The target is a bacterial protein annotated as a putative restriction endonuclease domain-containing protein.

Target sequence: MGAAQPGAKLSIDEFLAWDATQTDKVELVCGEIFAMAGAEDGHVTVALNIAIALRHHLKGSPCRADMSDMKLRVDSLGSVFYPDVMVTCSAADHQSRLVKTEPILLVEVLSPSTAAYDRGNKFAQYRQLGSLREYVLVDVESRRTDVYRKNVDGLWVLHPFEPGQAVQLASVDLLLPDADLYAEVDPPEVA

Starting minibinder sequence: MSPVEEEAERLLRIAATSPDPEERRRAKSRFLRLMREHHPDNPGGREEWARLNEFFVAYIRRQLQ

In silico complex, binder last:
């Protein structure tokens, strides 16, 4: 249970109880509710491609990949998010059917309307998760991918990947080819 | 109350009490759109968003009863 939220703020448990019956996704950020915009077709396809690659790569390991209908709670801040893709490896997370708490890898596929938030305030929330090793931001428009990777000193280091480069996901030991990442995604310049 | 807050309260009342499930769903969707339009990052949006959030928290708590 996160911090109690009297009056105008919702606890994580209140939010999860209500959200379980809803089809619209809303995020909880420090006890406050934020409405989410719908995903676009190309963004959904990229997230699916990443999840497929991770699922195949992680087969037989203790780690699992989940897509955007799986919730992530950040207890220390009273927040609940729907990351586009996440990888969890702990027994506690494997036993939890509806919400995760200990991801090692999070992926957000950017849109113009969400890019600043995903790079800024959302990343600040995710950095509170002690388990997190990598945060991946995929810009479908430019086909650039930024990987923030936590080093042994606890510092987050940016590893940028340009269009055409394979994306290194060191936390899961996966080199993700650009062709796999953008499989069945129309190129931005094609009419 | 501002016109936005009056509309928000009206929409959540419909979402809570309308006998028509489609009307309830449409009202909730329009309310969520109001919240997006008044995102705290928009000019002048923080106070309005705080009020809309208060309305929504109250609505959620009633739904949980």
């Amino acid at each position: 249970m996160g911090a109690a939220q009297p009056g105008a703020k919702l606890s994580i448990d209140e939010f999860l109880a209500w959200d379980a019956t809803q089809t619209d996704k809303v995020e909880l950020v420090c006890g406050e509710i934020f409405a989410m915009a719908g995903a676009e077709d190309g963004h959904v396809t990229v997230a699916l491609n990443i999840a497929i690659a991770l699922r195949h790569h992680l087969k037989g390991s203790p780690c699992r990949a989940d897509m955007s209908d799986m919730k992530l709670r950040v207890d220390s801040l009273g927040s609940v998010f729907y990351p586009d893709v996440m990888v969890t490896c702990s027994a506690a997370d494997h036993q939890s059917r509806l919400v995760k708490t200990e991801p090692i890898l999070l992926v957000e596929v950017l849109s113009p309307s969400t890019a600043a938030y995903d790079r800024g305030n959302k990343f600040a929330q995710y950095r509170q998760l002690g388990s997190l090793r990598e945060y991946v931001l995929v810009d479908v428009e430019s086909r650039r991918t930024d990987v923030y990777r936590k080093n042994v000193d606890g510092l987050w280091v940016l590893h940028p990947f340009e269009p055409g480069q394979a994306v290194q996901l060191a936390s899961v030991d996966l080199l993700l080819p650009d062709a796999d990442l953008y499989a069945e995604v129309d190129p931005p310049e094609v009419a | 109350m501002s016109p936005v807050e009056e509309e928000a309260e009206r929409l959540l009342r419909i979402a809570a009490t309308s006998p028509d499930p489609e009307e309830r769903r449409r009202a909730k969707s329009r309310f969520l759109r109001l919240m997006r339009e008044h995102h705290p990052d928009n000019p002048g949006g923080r106070e309005e968003w705080a009020r809309l959030n208060e309305f929504f928290v109250a609505y959620i708590r009633r739904q949980l009863q």

Every structure and binding effect described here is computed, and none has been measured.

The first mutant carries D41->I in a binder loop, and with it in place, predicted binding stays about level. Neither the aspartate nor the isoleucine keeps up a contact with the target, which may be why trading a charge for a hydrophobic group matters so little. The starting design remains the running best.

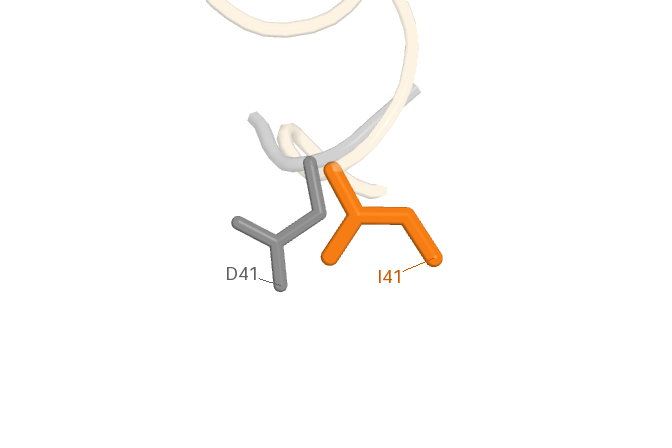
D41->I, with no target residue near enough to draw; close-ups show the old side chain in gray, the new one in orange and target residues in blue. Here and below, any dashes link polar atoms that lie close in one sampled model; some don't hold up in repeat predictions, and the text doesn't count them.

The likely effect of E54->F and V57->D, both in binder helix 3, is that binding gets much weaker. In the running best, E54 has no regular partner, while V57 rests against target L10. The mutant cannot be placed on the target with confidence. Putting a carboxylate beside a leucine is a plausible cost, but either replacement could be responsible, and neither is kept.

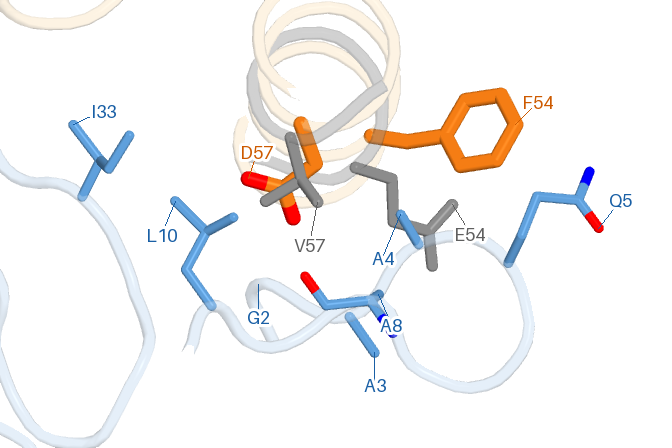
E54->F and V57->D, with target residues including A4, Q5, A8, L10 and I33.

For L32->H in binder helix 2 and W49->N in helix 3, the model predicts impaired binding. L32 originally lies against target D24, V26 and A35, and W49 against target E32 and F34. Both replacements trade hydrophobic surface for more polar groups, which may suit these patches poorly. The mutant's position is too uncertain to read new contacts from, and the pair is dropped.

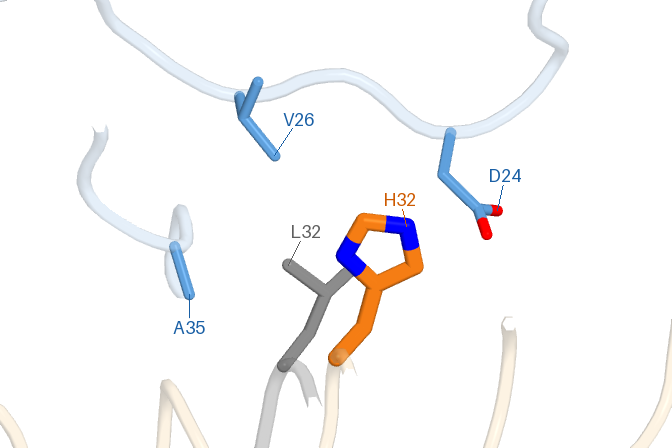
L32->H, with target D24, V26 and A35.

If we introduce G45->D and N53->Q in binder helix 3, we can expect tighter binding. Position 45 has no lasting contact before or after. N53 touches target E32 and hydrogen bonds to the backbone of target I33. Glutamine, one methylene longer, does the same and also packs against I33. That extra reach could explain the gain, though a contribution from D45 cannot be excluded. This mutant becomes the running best.

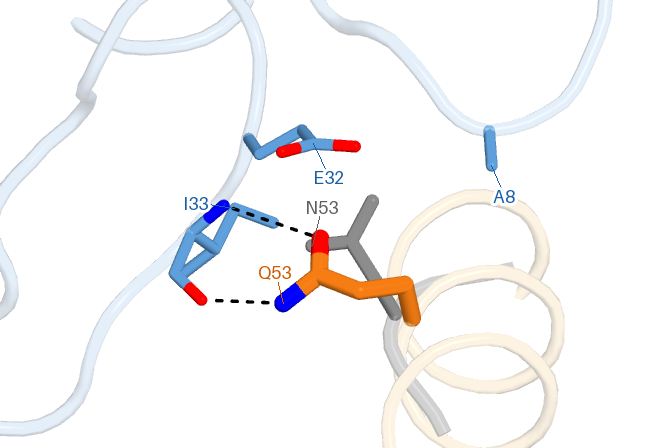
N53->Q, with target A8, E32 and I33.

With W49->S and V57->I in binder helix 3, predicted binding falls. The large indole of W49 lies against target F34, a contact serine does not maintain. Meanwhile, isoleucine keeps the valine's contacts with target A8 and L10 and adds K9. The lost aromatic packing looks like the more probable cause, but this pair alone cannot settle it. The running best is unchanged.

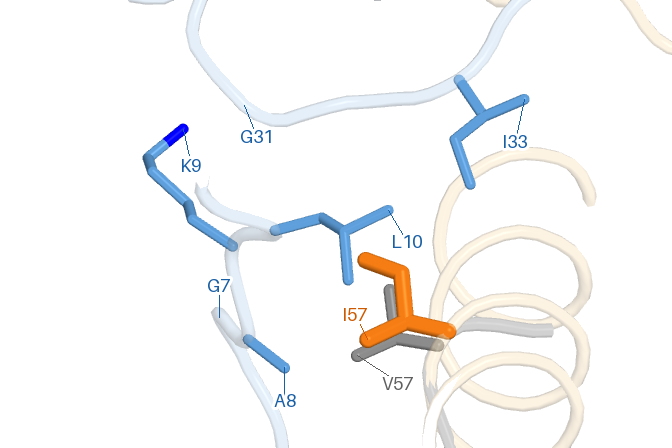
V57->I, with target G7, A8, K9, L10, G31 and I33.

The expected effect of S29->H in binder helix 2 and Q53->L in helix 3 is far weaker binding. S29 hydrogen bonds to target D24, and Q53 to the backbone of target I33. Leucine's side chain cannot form such a bond, and histidine may be too bulky to stand in for serine. Both explanations are inferences, since the mutant has no reliable bound arrangement. Neither replacement goes forward.

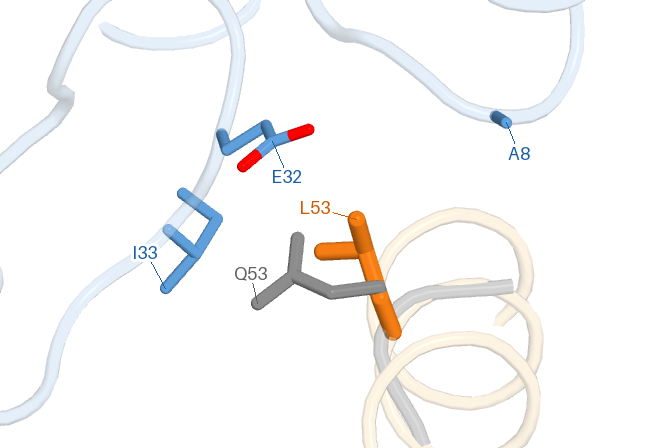
Q53->L, with target A8, E32 and I33.

For L64->K, near the end of binder helix 3, the model reports severely impaired binding. Leucine nestles against target E14, A17 and W18, whereas lysine finds no stable contact. Elsewhere, binder K28 loses its salt bridge to target D24, and binder R61 its packing on target L10. Despite the nearby glutamate, this site appears to prefer a compact hydrophobic group to a flexible, charged one. L64 stays.

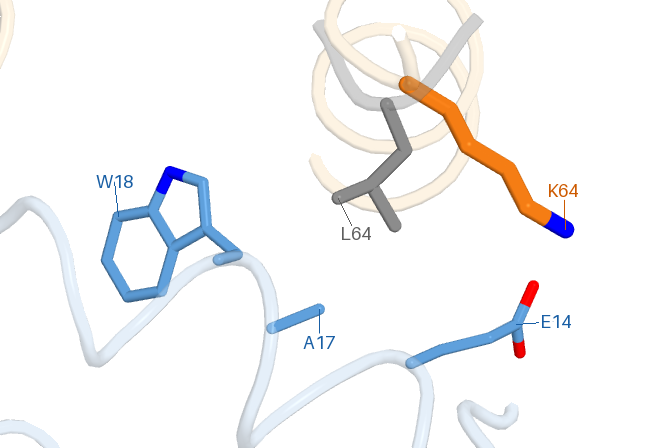
L64->K, with target E14, A17 and W18.

Introduce Q53->S in binder helix 3, and the prediction is much looser binding. Serine only grazes target A8, E32 and I33, giving up both the glutamine's packing and its hydrogen bond to the I33 backbone. Being polar is apparently not enough here, as the side chain must also reach the target's strand. The running best keeps Q53.

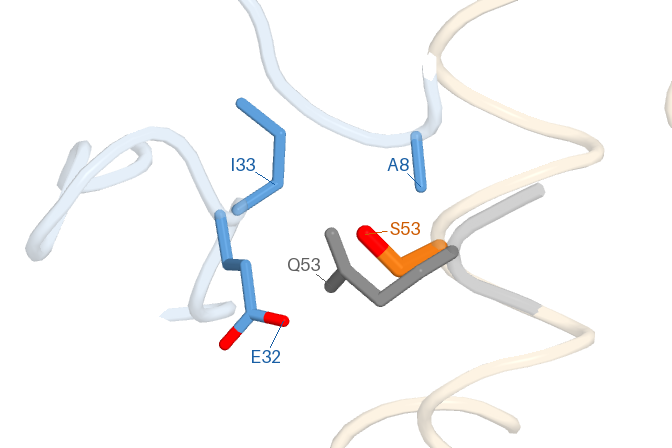
Q53->S, with target A8, E32 and I33.

With Q53->E and L64->Y in binder helix 3, computed binding drops sharply, and no trustworthy complex emerges. Glutamate has glutamine's length but lacks the amide NH2 that can donate a hydrogen bond to the backbone of target I33, and it brings a negative charge near target E32. Tyrosine may be too large for the leucine's place against target E14, A17 and W18. The two effects cannot be separated, and both replacements are discarded.

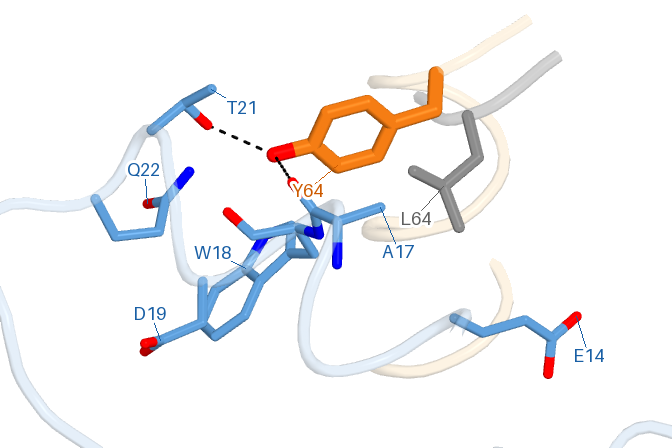
L64->Y, with target residues including E14, A17 and W18.

The likely effect of V57->I alone, in binder helix 3, is that binding gets stronger. With its extra carbon, isoleucine touches target K9 as well as A8 and L10, suggesting a fuller fit against this loop. Binder W49 gains a hydrogen bond to target E32, and binder R61 shifts its packing from target L10 to E14. This becomes the running best, and it points to W49->S as the liability when the two were paired.

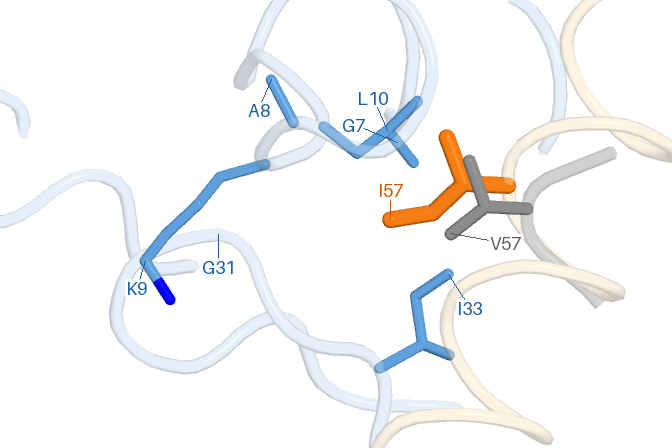
V57->I, with target G7, A8, K9, L10, G31 and I33.

The model's output for E54->A, in binder helix 3, is impaired binding. The glutamate has no persistent target contact, while alanine packs against target A4 and Q5. Target I33 also gains a contact with binder I60 and loses its contact with binder W49. These changes do not readily explain the decline, and E54 is retained.

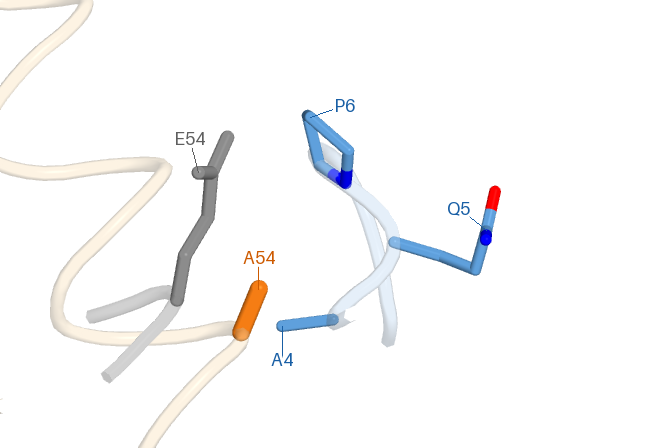
E54->A, with target A4, Q5 and P6.

If we put the loop replacement D41->I into the current running best, we can expect looser binding. Neither side chain engages the target, although binder W49 stops packing against target I33. An indirect effect through the loop's shape is possible. The replacement is rejected, and it shows that a change predicted to be neutral in one design can be costly in a close relative.

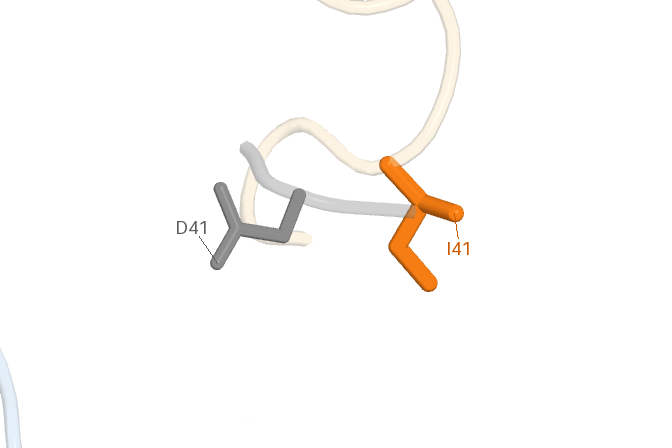
D41->I, with no target residue close enough to appear.

With R36->K in binder helix 2 and Y59->F in helix 3, modelled binding holds roughly level. R36 rests on target A35, while lysine only brushes target A37. Position 59 skims target W18 with or without its hydroxyl, and target I33 again exchanges binder W49 for I60 as a partner. These conservative replacements seem tolerable together, but the running best stays as it is.

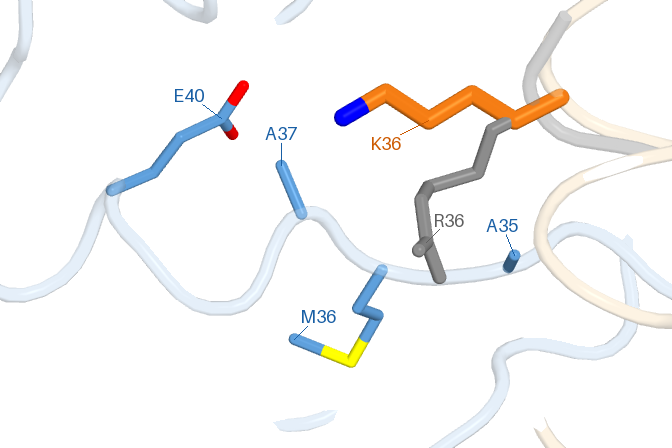
R36->K, with target A35, M36, A37 and E40.

The predicted effect of R61->Y, in binder helix 3, is that binding gets much weaker. Arginine hydrogen bonds to the backbone of target K9 and forms a salt bridge with target E14. Tyrosine packs against target L10 and E14 and hydrogen bonds to E14, but the charge pairing and backbone bond are gone. New packing of binder K28 on target D24 and binder Q63 on target W18 apparently cannot compensate. R61 is kept.

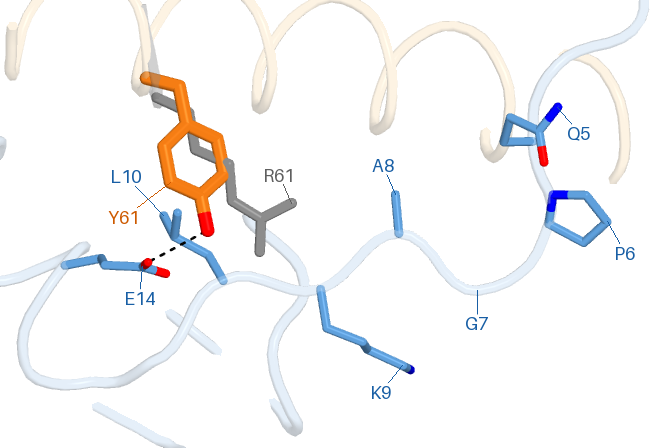
R61->Y, with target residues including K9, L10 and E14.

For R36->M, in binder helix 2, the model predicts improved binding. Arginine packs against target A35, and methionine extends that contact to target F34. A flexible, nonpolar chain plausibly suits the aromatic ring better than charged arginine or lysine does. The surroundings adjust too: binder S29 gains a hydrogen bond to target D24 and binder I60 meets target I33, while binder L32 lets go of target D24 and A35, and binder W49 of target I33. This mutant becomes the running best.

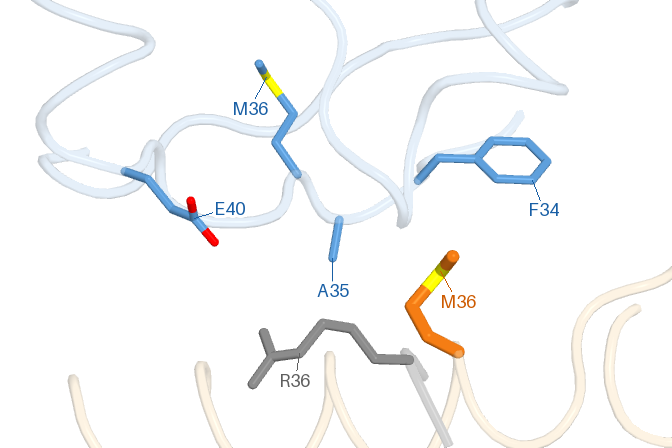
Binder R36->M, with target F34, A35, M36 and E40.

If we introduce P43->G and W49->S in binder helix 3, we can expect far looser binding. Position 43 holds no contact with the target in either form. Serine gives up the tryptophan's hydrogen bond to target E32 and its packing on target F34, and binder P40 comes away from F34 too. Glycine might also loosen the helix, so the blame could be shared. Neither replacement is carried forward.

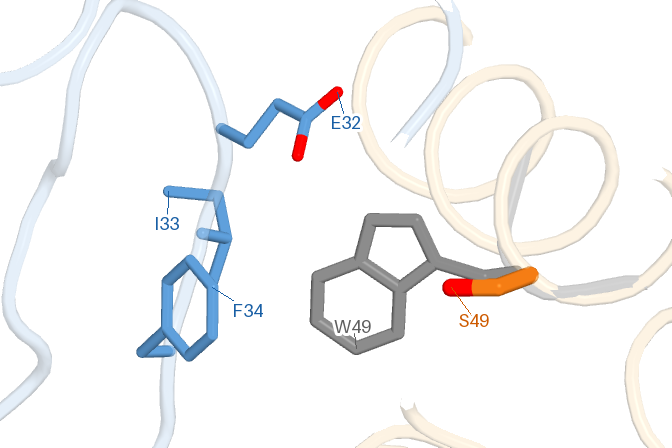
W49->S, with target E32, I33 and F34.

With D41->I in the loop of the running best, which now carries M36, predicted binding falls. Position 41 still has no settled target partner, so the contacts offer no explanation. The aspartate stays.

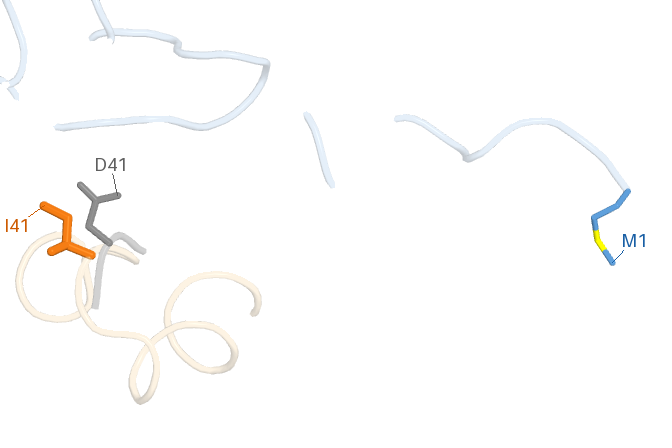
D41->I, with target M1.

The likely effect of W49->S by itself, in binder helix 3, is that binding gets much weaker. Serine replaces neither the indole's hydrogen bond to target E32 nor its packing against target F34, and binder M36 also loses touch with F34. This replacement is therefore enough for a large predicted loss without P43->G, perhaps because tryptophan also supports its neighbours around F34. W49 is retained.

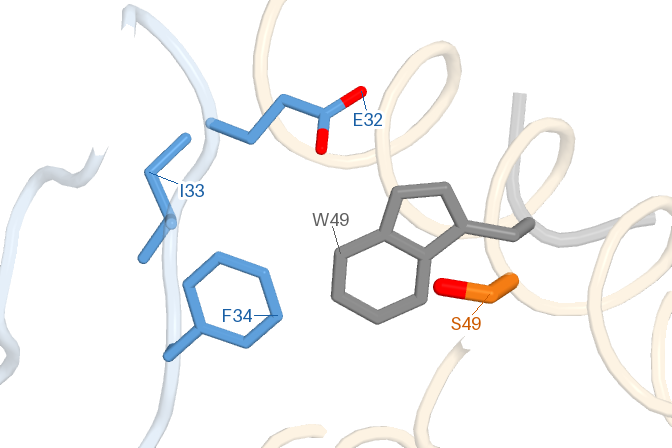
W49->S, with target E32, I33 and F34.

The best design overall carries R36->M, G45->D, N53->Q and V57->I. It is predicted to bind far better than the starting design, and its interface is modelled with confidence.

Final sequence: MSPVEEEAERLLRIAATSPDPEERRRAKSRFLRLMMEHHPDNPGDREEWARLQEFFIAYIRRQLQ

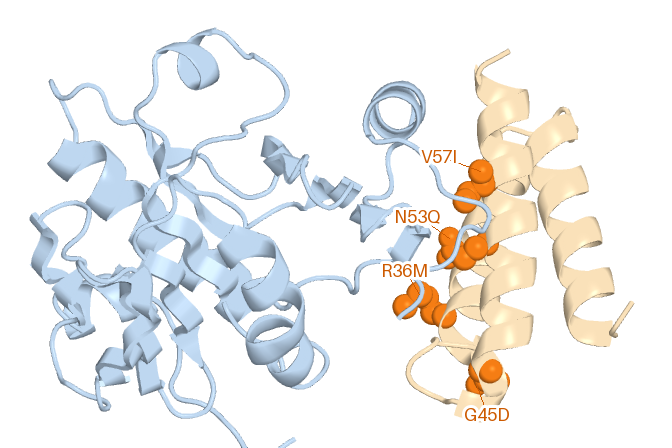
The whole final complex, with the target in pale blue, the binder in pale orange and the side chains that differ from the start as orange spheres.

Against this target, the predictions favor a hydrophobic face along binder helix 3. Binder F56, I57, I60 and L64 together cover target L10, A17, W18 and I33. Isoleucine does better than valine at 57, and leucine much better than lysine at 64. A second cluster surrounds target F34 with binder M36, H39, P40 and W49. Here the predictions favor methionine at 36 and tryptophan at 49, whose indole offers both a broad ring and a hydrogen bond to target E32.

The favored polar side chains have the reach and chemistry to meet specific partners. Binder Q53 bonds to the backbone of target I33, and binder R61 engages both the backbone of target K9 and the charge of target E14. Binder K28 and S29 meet target D24, though neither is tested alone.

The predictions argue against shrinking binder positions 49 or 53 to serine, placing lysine at 64, or trading R61 for tyrosine. Acidic residues at 53 or 57 and leucine at 53 also look unpromising, although that evidence comes only from paired replacements. They also favor keeping binder D41 and E54, since a residue with no lasting target contact is not necessarily free to change.